Designing a minibinder for a glyoxalase/bleomycin resistance/dioxygenase superfamily protein

The target is a glyoxalase/bleomycin resistance protein/dioxygenase superfamily protein from Bacteroidota.

Target sequence: MLQLNHLSLSVPDVAATKAVFEEFFGFTCKTIKGDNVIAVLRGEGNQCVVLTTQKQTEAYPKDFHFGFIVKTQSEVDDTYQKLAQAGFAGEAPRKIRDSYGFYFHIPGNILTEVSCPL

Starting binder sequence: GEEEEEEAESEEEREEQRMIIAILKQQLASAMEQGADEDDPEVKQLQKLLQEEMDKAEAQDLKEALKNQ

Backbone model:
């Protein structure tokens, strides 16, 4: 069975984006090439996110996104508050069908979701 | 032990190195397709990084080949 090996994101500010993943989502960065041209982030299990410097001013499609699942509504709320205090949060968490969560943008205006199942 | 941990880290590093080389090749190809040329500072930086990683990979391949003789 195939498994998702990694996600590669082109972002305008690798250092700022790396900090978001490290501070809020439990990733660790052990590999950086150039002056933050490439950063390899490792999370729990086999999670791997690679950040590269954006060479063009192209943006991802507006609805492109990825998300993190946490276990409880309290964890969603705590994550939201930490992101809001750091200046990243959008609208507050809400119930959407079978989920409770919120969206925000990481540096590079890439849509990201944090949610839990209900 | 320590020797087993060191080999596991080396294999993980080699896999990561292959991934980085592939990403750098794709970034360089994308820049050229979008009209950047070899005088573009970002193209020069990508070429330098790619060459550095390929040189490291070649050196490691030689080291492994000599170890297996």
């Amino acid at each position: 069975m195939l498994q998702l090996n990694h996600l590669s994101l082109s972002v305008p500010d690798v250092a700022a984006t790396k900090a978001v993943f490290e501070e809020f989502f439990g990733f660790t960065c052990k590999t950086i090439k150039g002056d933050n041209v490439i950063a390899v982030l490792r999370g729990e299990g086999n999670q791997c996110v690679v950040l590269t410097t954006q060479k063009q001013t192209e943006a991802y499609p507006k609805d492109f996104h990825f998300g993190f699942i946490v276990k409880t509504q309290s964890e969603v709320d705590d994550t939201y508050q930490k992101l809001a205090q750091a200046g990243f949060a959008g609208e507050a968490p809400r119930k959407i069908r079978d989920s409770y969560g919120f969206y925000f943008h990481i540096p590079g205006n890439i849509l990201t979701e944090v949610s839990c199942p209900l | 032990g320590e020797e087993e941990e060191e080999e596991a880290e080396s294999e993980e590093e080699r896999e990561e190195q292959r991934m980085i080389i592939a990403i750098l090749k794709q970034q360089l190809a994308s820049a050229m397709e979008q009209g950047a040329d070899e005088d573009d500072p970002e193209v020069k930086q990508l070429q330098k990084l790619l060459q550095e990683e390929m040189d490291k990979a070649e050196a490691q391949d030689l080291k492994e080949a000599l170890k297996n003789q």

Structures and outcomes alike are computed, not measured: each effect comes from comparing how a structure prediction model rates the interface before and after a change.

1. The first step makes two swaps in the starting design, which serves as the first reference: Glu16 to Asn on helix 1 and Glu42 to Met on helix 2. Placed together, they are predicted to shift binding favorably, and they become the new reference. Glu16 pairs with the target's Arg42 and hydrogen-bonds to its Thr31; Asn16 keeps a hydrogen bond to Arg42 and contact with Val40. Position 42 has only marginal contact either way. Nearby, the binder's Glu15 gains a salt bridge with Arg42, so the positive charge there probably remains satisfied. The two swaps cannot be credited separately.

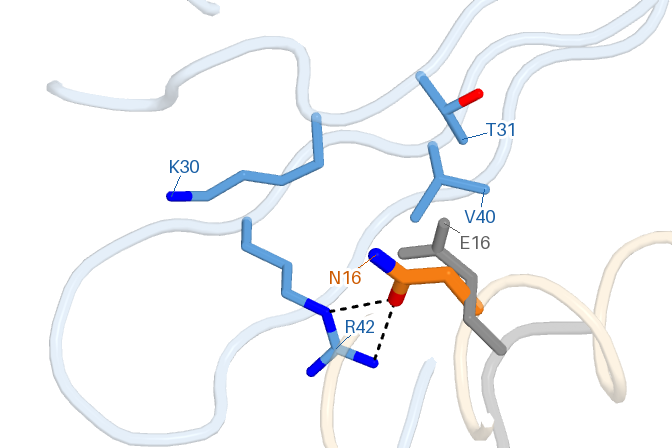
Glu16 to Asn, with the old side chain in gray, the new one in orange and the target's Lys30, Thr31, Val40 and Arg42 in blue. Only one of the repeated predictions is pictured each time, with dashes for its possible hydrogen bonds; only those that persist from model to model count as bonds in the text.

2. This step combines Ile20 to Leu on helix 1 with Leu46 to Ser on helix 2. The modeled complex suggests that the pair loosens binding compared with the reference, which stays in place. Ile20 lies against the target's Ile38 and Val40; Leu20 holds Ile38 and touches Lys33 but gives up Val40. Position 46 only grazes Val37 before and after. Contacts from the binder's Glu12 and Glu15 to Arg42 also disappear, and the lost charge pairing may contribute.

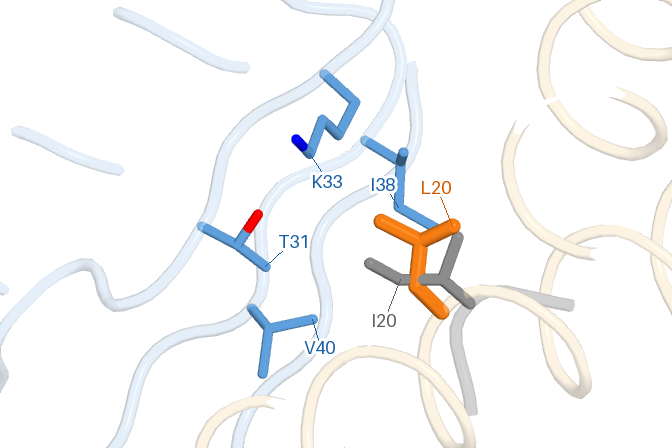
Ile20 to Leu beside the target's Thr31, Lys33, Ile38 and Val40.

3. Four swaps arrive together: Met19 to Phe and Ala31 to Leu on helix 1, Ala36 to Tyr in the loop, and Gln45 to Glu on helix 2. Against the reference, they are predicted to leave a better binder, and all four are carried forward. Phe19 keeps the target's His6 and Cys48 and adds Asn5 and Val50. Leu31 and Tyr36, where alanines made no steady contact, now both rest on Lys55, and Tyr36 hydrogen-bonds to Gln56. Glu45 stays against Val37, its hydrogen bond moving from the backbone of Gly34 to that of Asp35. Larger side chains likely cover more of the target, though no single swap can claim the gain.

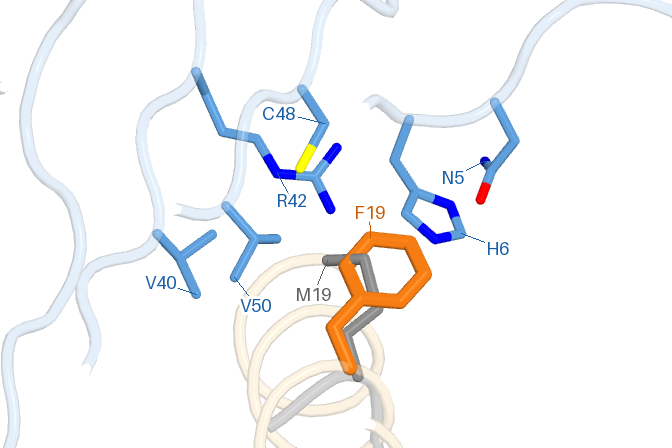
Met19 to Phe beside the target's Asn5, His6, Val40, Arg42, Cys48 and Val50.

4. Two helix 2 swaps follow, Leu46 to Val and Glu53 to Lys. When placed in the reference, they are predicted to shift binding strongly in the unfavorable direction, so neither is kept. Glu53 forms a salt bridge with the target's Lys33, while Leu46 is only near Val37. The model settles on no reliable placement for the variant, so its contacts cannot be read. Lys53 would bring positive charge toward Lys33, a plausible source of repulsion, but the swaps are not separated.

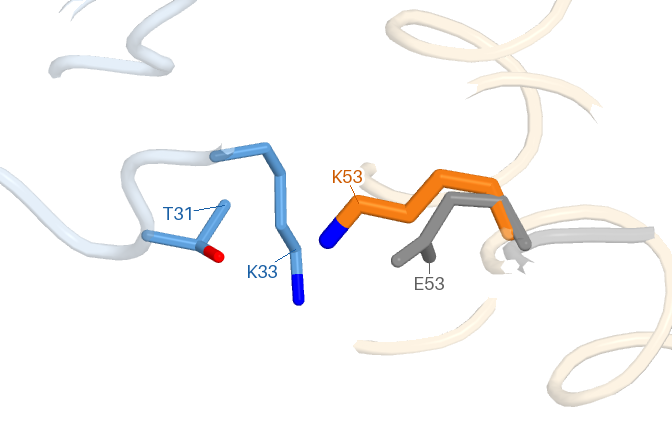
Glu53 to Lys, laid onto the earlier design's pose, beside the target's Thr31 and Lys33.

5. Here Glu15 on helix 1 becomes Ala and Asp40 in the loop becomes Glu. The modeled complex suggests that this pair loosens binding greatly, and the reference is unchanged. Glu15 has a salt bridge with the target's Arg42 and a hydrogen bond to Asn5; Asp40 has a salt bridge with Lys55. The variant lacks a dependable pose. Ala15 can offer neither charge nor hydrogen bond, which may matter, whereas Glu40 at least preserves the negative charge.

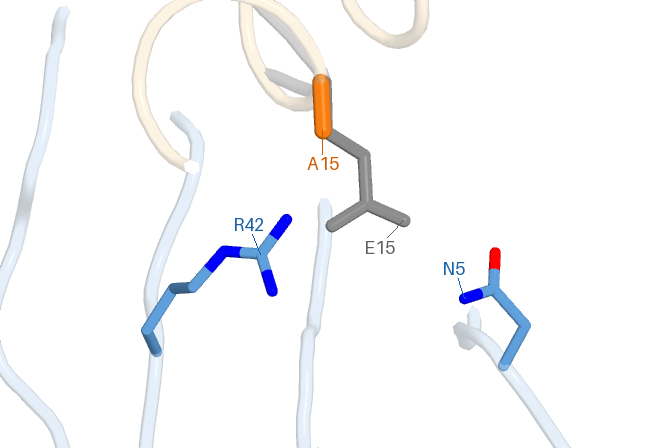
Glu15 to Ala, laid onto the earlier design's pose, beside the target's Asn5 and Arg42.

6. Four swaps are tried at once: Phe19 to Ala on helix 1, Asp40 to Glu in the loop, and Glu45 to Tyr and Glu53 to Pro on helix 2. Against the reference, they are predicted to leave a much poorer binder, and they are dropped. At stake are Phe19's contacts with the target's Asn5, His6, Cys48 and Val50, and the salt bridges from Asp40 to Lys55 and from Glu53 to Lys33. No trustworthy arrangement replaces them. Ala19 is too small to fill Phe19's place, one likely problem among several possible ones.

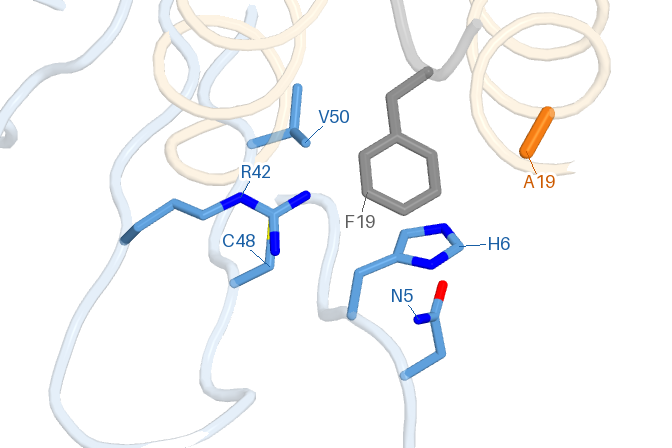
Phe19 to Ala, laid onto the earlier design's pose, beside the target's Asn5, His6, Arg42, Cys48 and Val50.

7. A single swap returns to helix 1, Glu15 to Trp. Placed in the reference, it is predicted to shift binding unfavorably by a large margin, so Glu15 remains. The glutamate's salt bridge with the target's Arg42 and hydrogen bond to Asn5 have no visible replacement, because the model gives no secure placement. Trp is bulky and uncharged, so it probably cannot stand in for the acid.

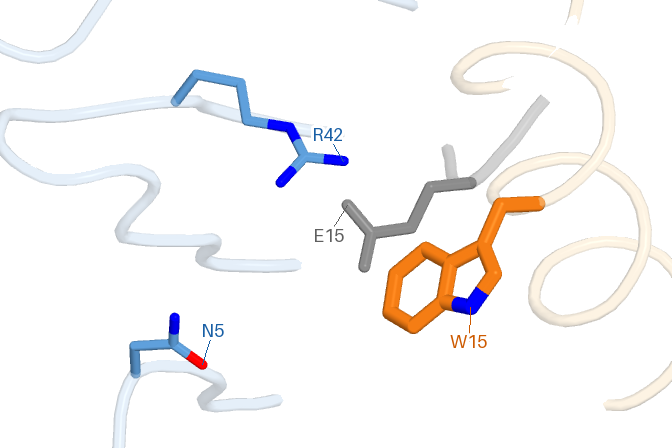
Glu15 to Trp beside the target's Asn5 and Arg42.

8. Next comes Glu53 to Asp on helix 2, alone. The modeled complex suggests that it loosens binding greatly, and the reference keeps Glu53. Asp53 retains the salt bridge with the target's Lys33 but loses the packing against it. Its side chain is shorter, which may explain that loss. Farther away, Glu15 also gives up both Arg42 and Asn5, so the damage is not confined to position 53.

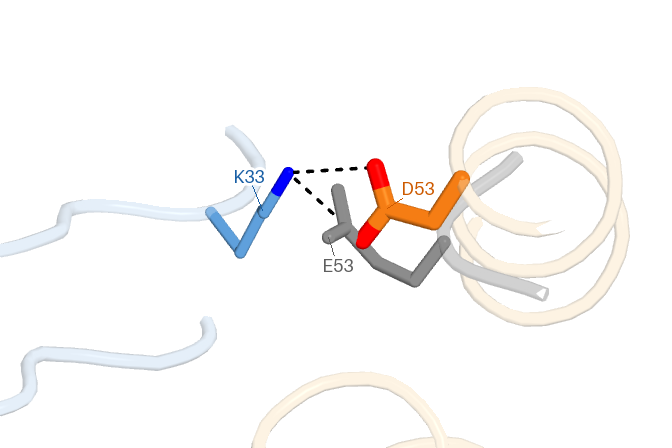
Glu53 to Asp beside the target's Lys33.

9. The swap is Leu24 to Ile on helix 1. Against the reference, it is predicted to leave a much poorer binder and is not adopted. Both side chains lie against the target's Ile38, so the local contact does not explain the result. The visible losses are elsewhere: Glu12 releases Lys30 and Arg42, and Glu15 loses its hydrogen bond to Asn5. Why so similar a residue would cause this remains unclear.

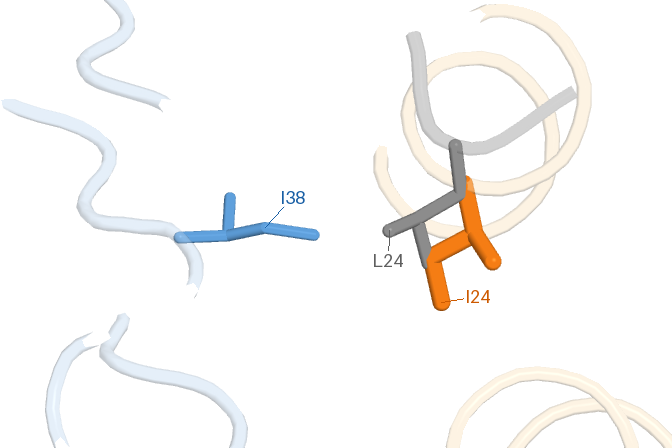
Leu24 to Ile beside the target's Ile38.

10. Leu31, near the end of helix 1, is changed to Glu. Placed in the reference, this swap is predicted to shift binding unfavorably, again by a wide margin, and Leu31 stays. The leucine packs against the target's Lys55; Glu31 makes no steady contact, even though its charge is opposite to that of lysine. The loss of nonpolar contact is the likelier reason.

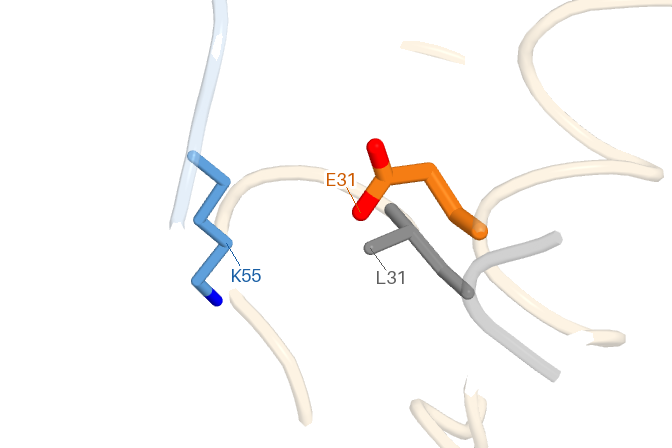
Leu31 to Glu beside the target's Lys55.

11. Glu15 is swapped once more, this time to Val. The modeled complex suggests that binding loosens greatly, and the reference stands. Val15 only brushes the target's Arg42, and the salt bridge and the hydrogen bond to Asn5 are gone. A nonpolar side chain cannot pair with arginine's charge, which probably accounts for much of the loss.

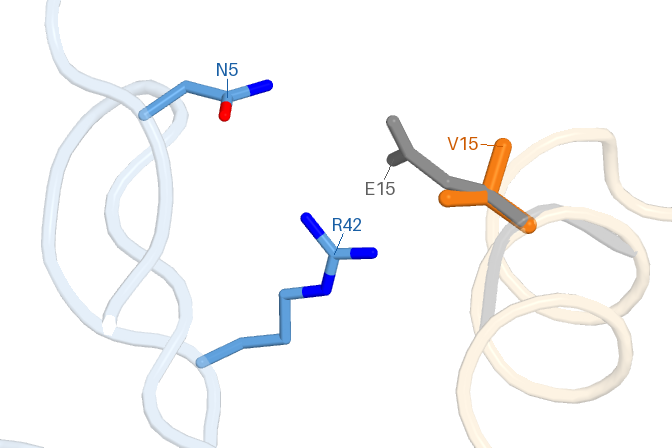
Glu15 to Val beside the target's Asn5 and Arg42.

12. Two neighbors on helix 1 change together, Phe19 to Thr and Ile20 to Met. Against the reference, they are predicted to leave a poorer binder, and neither is kept. Thr19 touches only the target's His6, losing Asn5, Cys48 and Val50. Met20 holds Lys33, Ile38 and Val40 and adds Thr31. The smaller, more polar Thr19 is therefore the likelier weakness, although the pair is not separated.

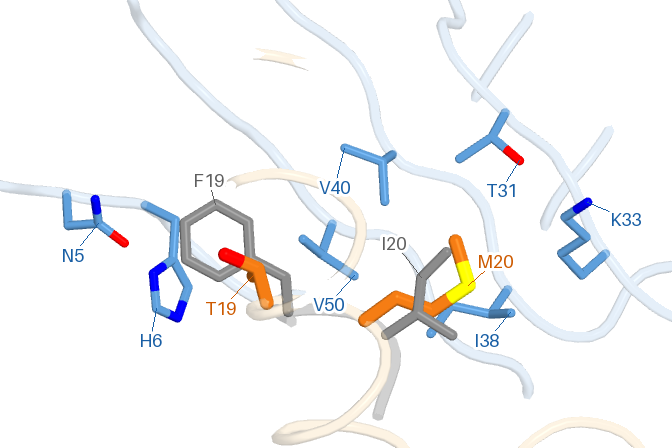
Phe19 to Thr and Ile20 to Met beside the target's Asn5, His6, Thr31, Lys33, Ile38, Val40 and Val50.

13. Ile20 to Leu on helix 1 is tried with Leu46 to Pro on helix 2. Placed in the reference, the pair is predicted to shift binding unfavorably and by a large amount, so it is set aside. Ile20 contacts the target's Lys33, Ile38 and Val40, while Leu46 merely skirts Val37. The variant yields no pose firm enough to interpret. Proline tends to disrupt helices, a plausible cause here.

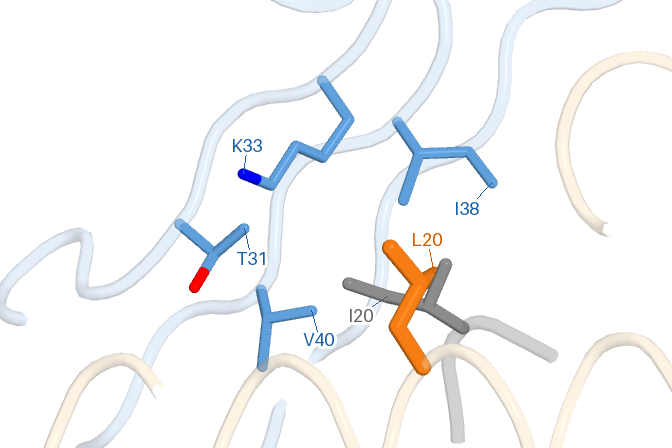
Ile20 to Leu beside the target's Thr31, Lys33, Ile38 and Val40.

14. The single swap is Gln27 to Arg on helix 1. The modeled complex suggests that it tightens binding, and Arg27 joins the reference. Gln27 packs against the target's Thr52 and hydrogen-bonds to the backbone of Thr53. Arg27 keeps both contacts, reaches Ser10 and adds a salt bridge with Glu58. That new pairing of opposite charges probably helps, and the binder's Gln34 now contacts Glu58 too. These gains outweigh some lost hydrogen bonds, including Glu15's to Asn5.

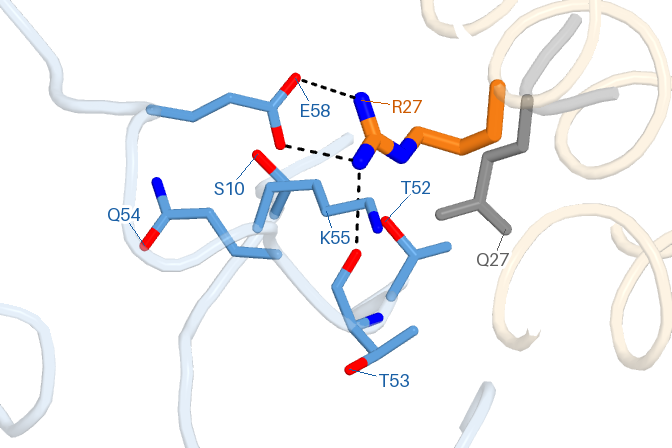
Gln27 to Arg beside the target's Ser10, Thr52, Thr53, Gln54, Lys55 and Glu58.

15. Two acids become lysines, Glu15 on helix 1 and Asp40 in the loop. Against the reference, this is predicted to leave a much poorer binder, and both acids are retained. They form salt bridges with the target's Arg42 and Lys55, respectively. No reliable pose emerges for the variant, but both swaps set positive charge against positive charge, so repulsion is a reasonable inference.

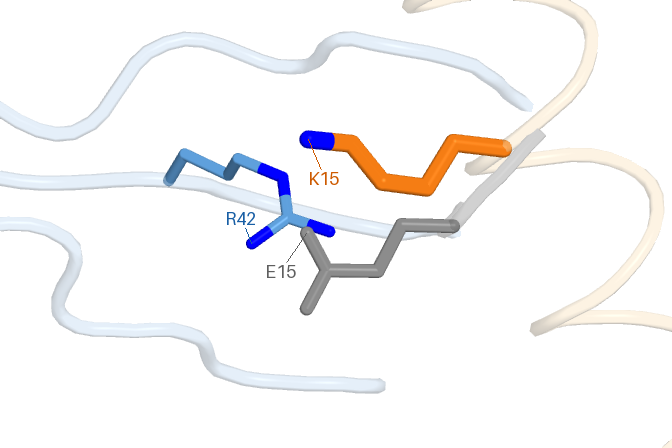
Glu15 to Lys beside the target's Arg42.

16. Four swaps are combined: Glu12 to Leu, Phe19 to Met and Arg27 to Phe on helix 1, and Leu49 to Val on helix 2. Placed in the reference, they are predicted to leave binding about where it was, and the reference is retained. Leu12 keeps the target's Arg42 but loses the salt bridge with Lys30. Met19 keeps His6 and Cys48 but not Val50. Phe27 trades the Glu58 salt bridge for contact with Thr53 and Gln54, and Val49 only lightly meets Lys33 and Gly34. Gains elsewhere, such as Glu15's hydrogen bond to Asn5, may offset these losses.

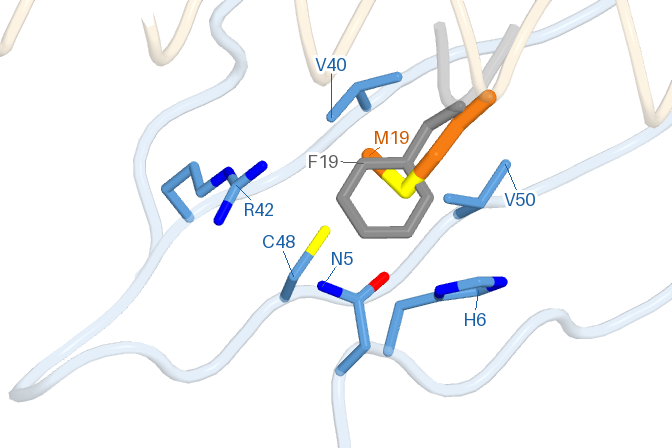
Phe19 to Met beside the target's Asn5, His6, Val40, Arg42, Cys48 and Val50.

17. The swap is Ile23 to Thr on helix 1. The modeled complex suggests that it does not change binding appreciably, and Ile23 stays. Both residues pack against the target's Ile38 and Val50, and Thr23 also touches Thr52. The preserved contacts fit the neutral outcome, with the added one perhaps balancing the loss of nonpolar surface.

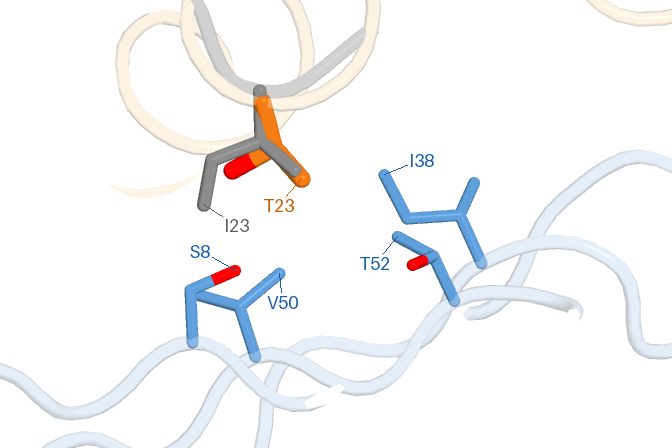
Ile23 to Thr beside the target's Ser8, Ile38, Val50 and Thr52.

The overall best is the design reached with Gln27 to Arg, predicted to be far better than the starting one.

Final binder sequence: GEEEEEEAESEEERENQRFIIAILKQRLASLMEQGYDEDDPMVKELQKLLQEEMDKAEAQDLKEALKNQ

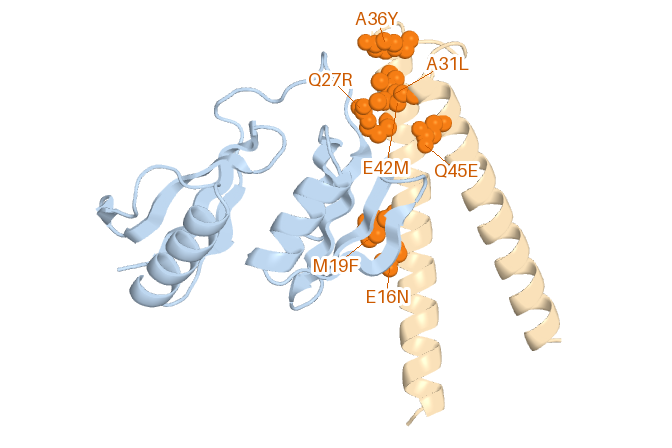
The whole final complex, with the target in pale blue, the binder in pale orange and the side chains that differ from the start as orange spheres.

What this target wants from a binder, as far as the predictions show, is a nonpolar strip on helix 1 flanked by well-placed charge. Position 15 favors Glu opposite the target's Arg42: Trp and Val each fare much worse alone, and Ala and Lys do so in combinations. Position 53 favors Glu facing Lys33; Asp is much worse even with its salt bridge intact. Asp40 faces Lys55, but its swaps never occur alone, so its importance is less certain.

Along the strip, position 19 suits a large nonpolar side chain near His6, Cys48 and Val50. Phe is in the best design, Met appears in a combination that holds level, and combinations with Ala or Thr do worse. Leu24 is favored over Ile, for reasons the contacts do not reveal, while position 23 accepts Ile or Thr. Ile20 meets Lys33, Ile38 and Val40, but its alternatives are tested only alongside other swaps. Near Lys55, Leu31 is strongly favored over Glu.

Arg27 improves on Gln by reaching Glu58, although Phe is tolerated there within a combination. The predictions therefore favor avoiding positive charge near Arg42, Lys33 and Lys55, small residues at position 19, and the loss of Glu15. Proline within helix 2 is also best avoided, with the caution that it is tried only in company.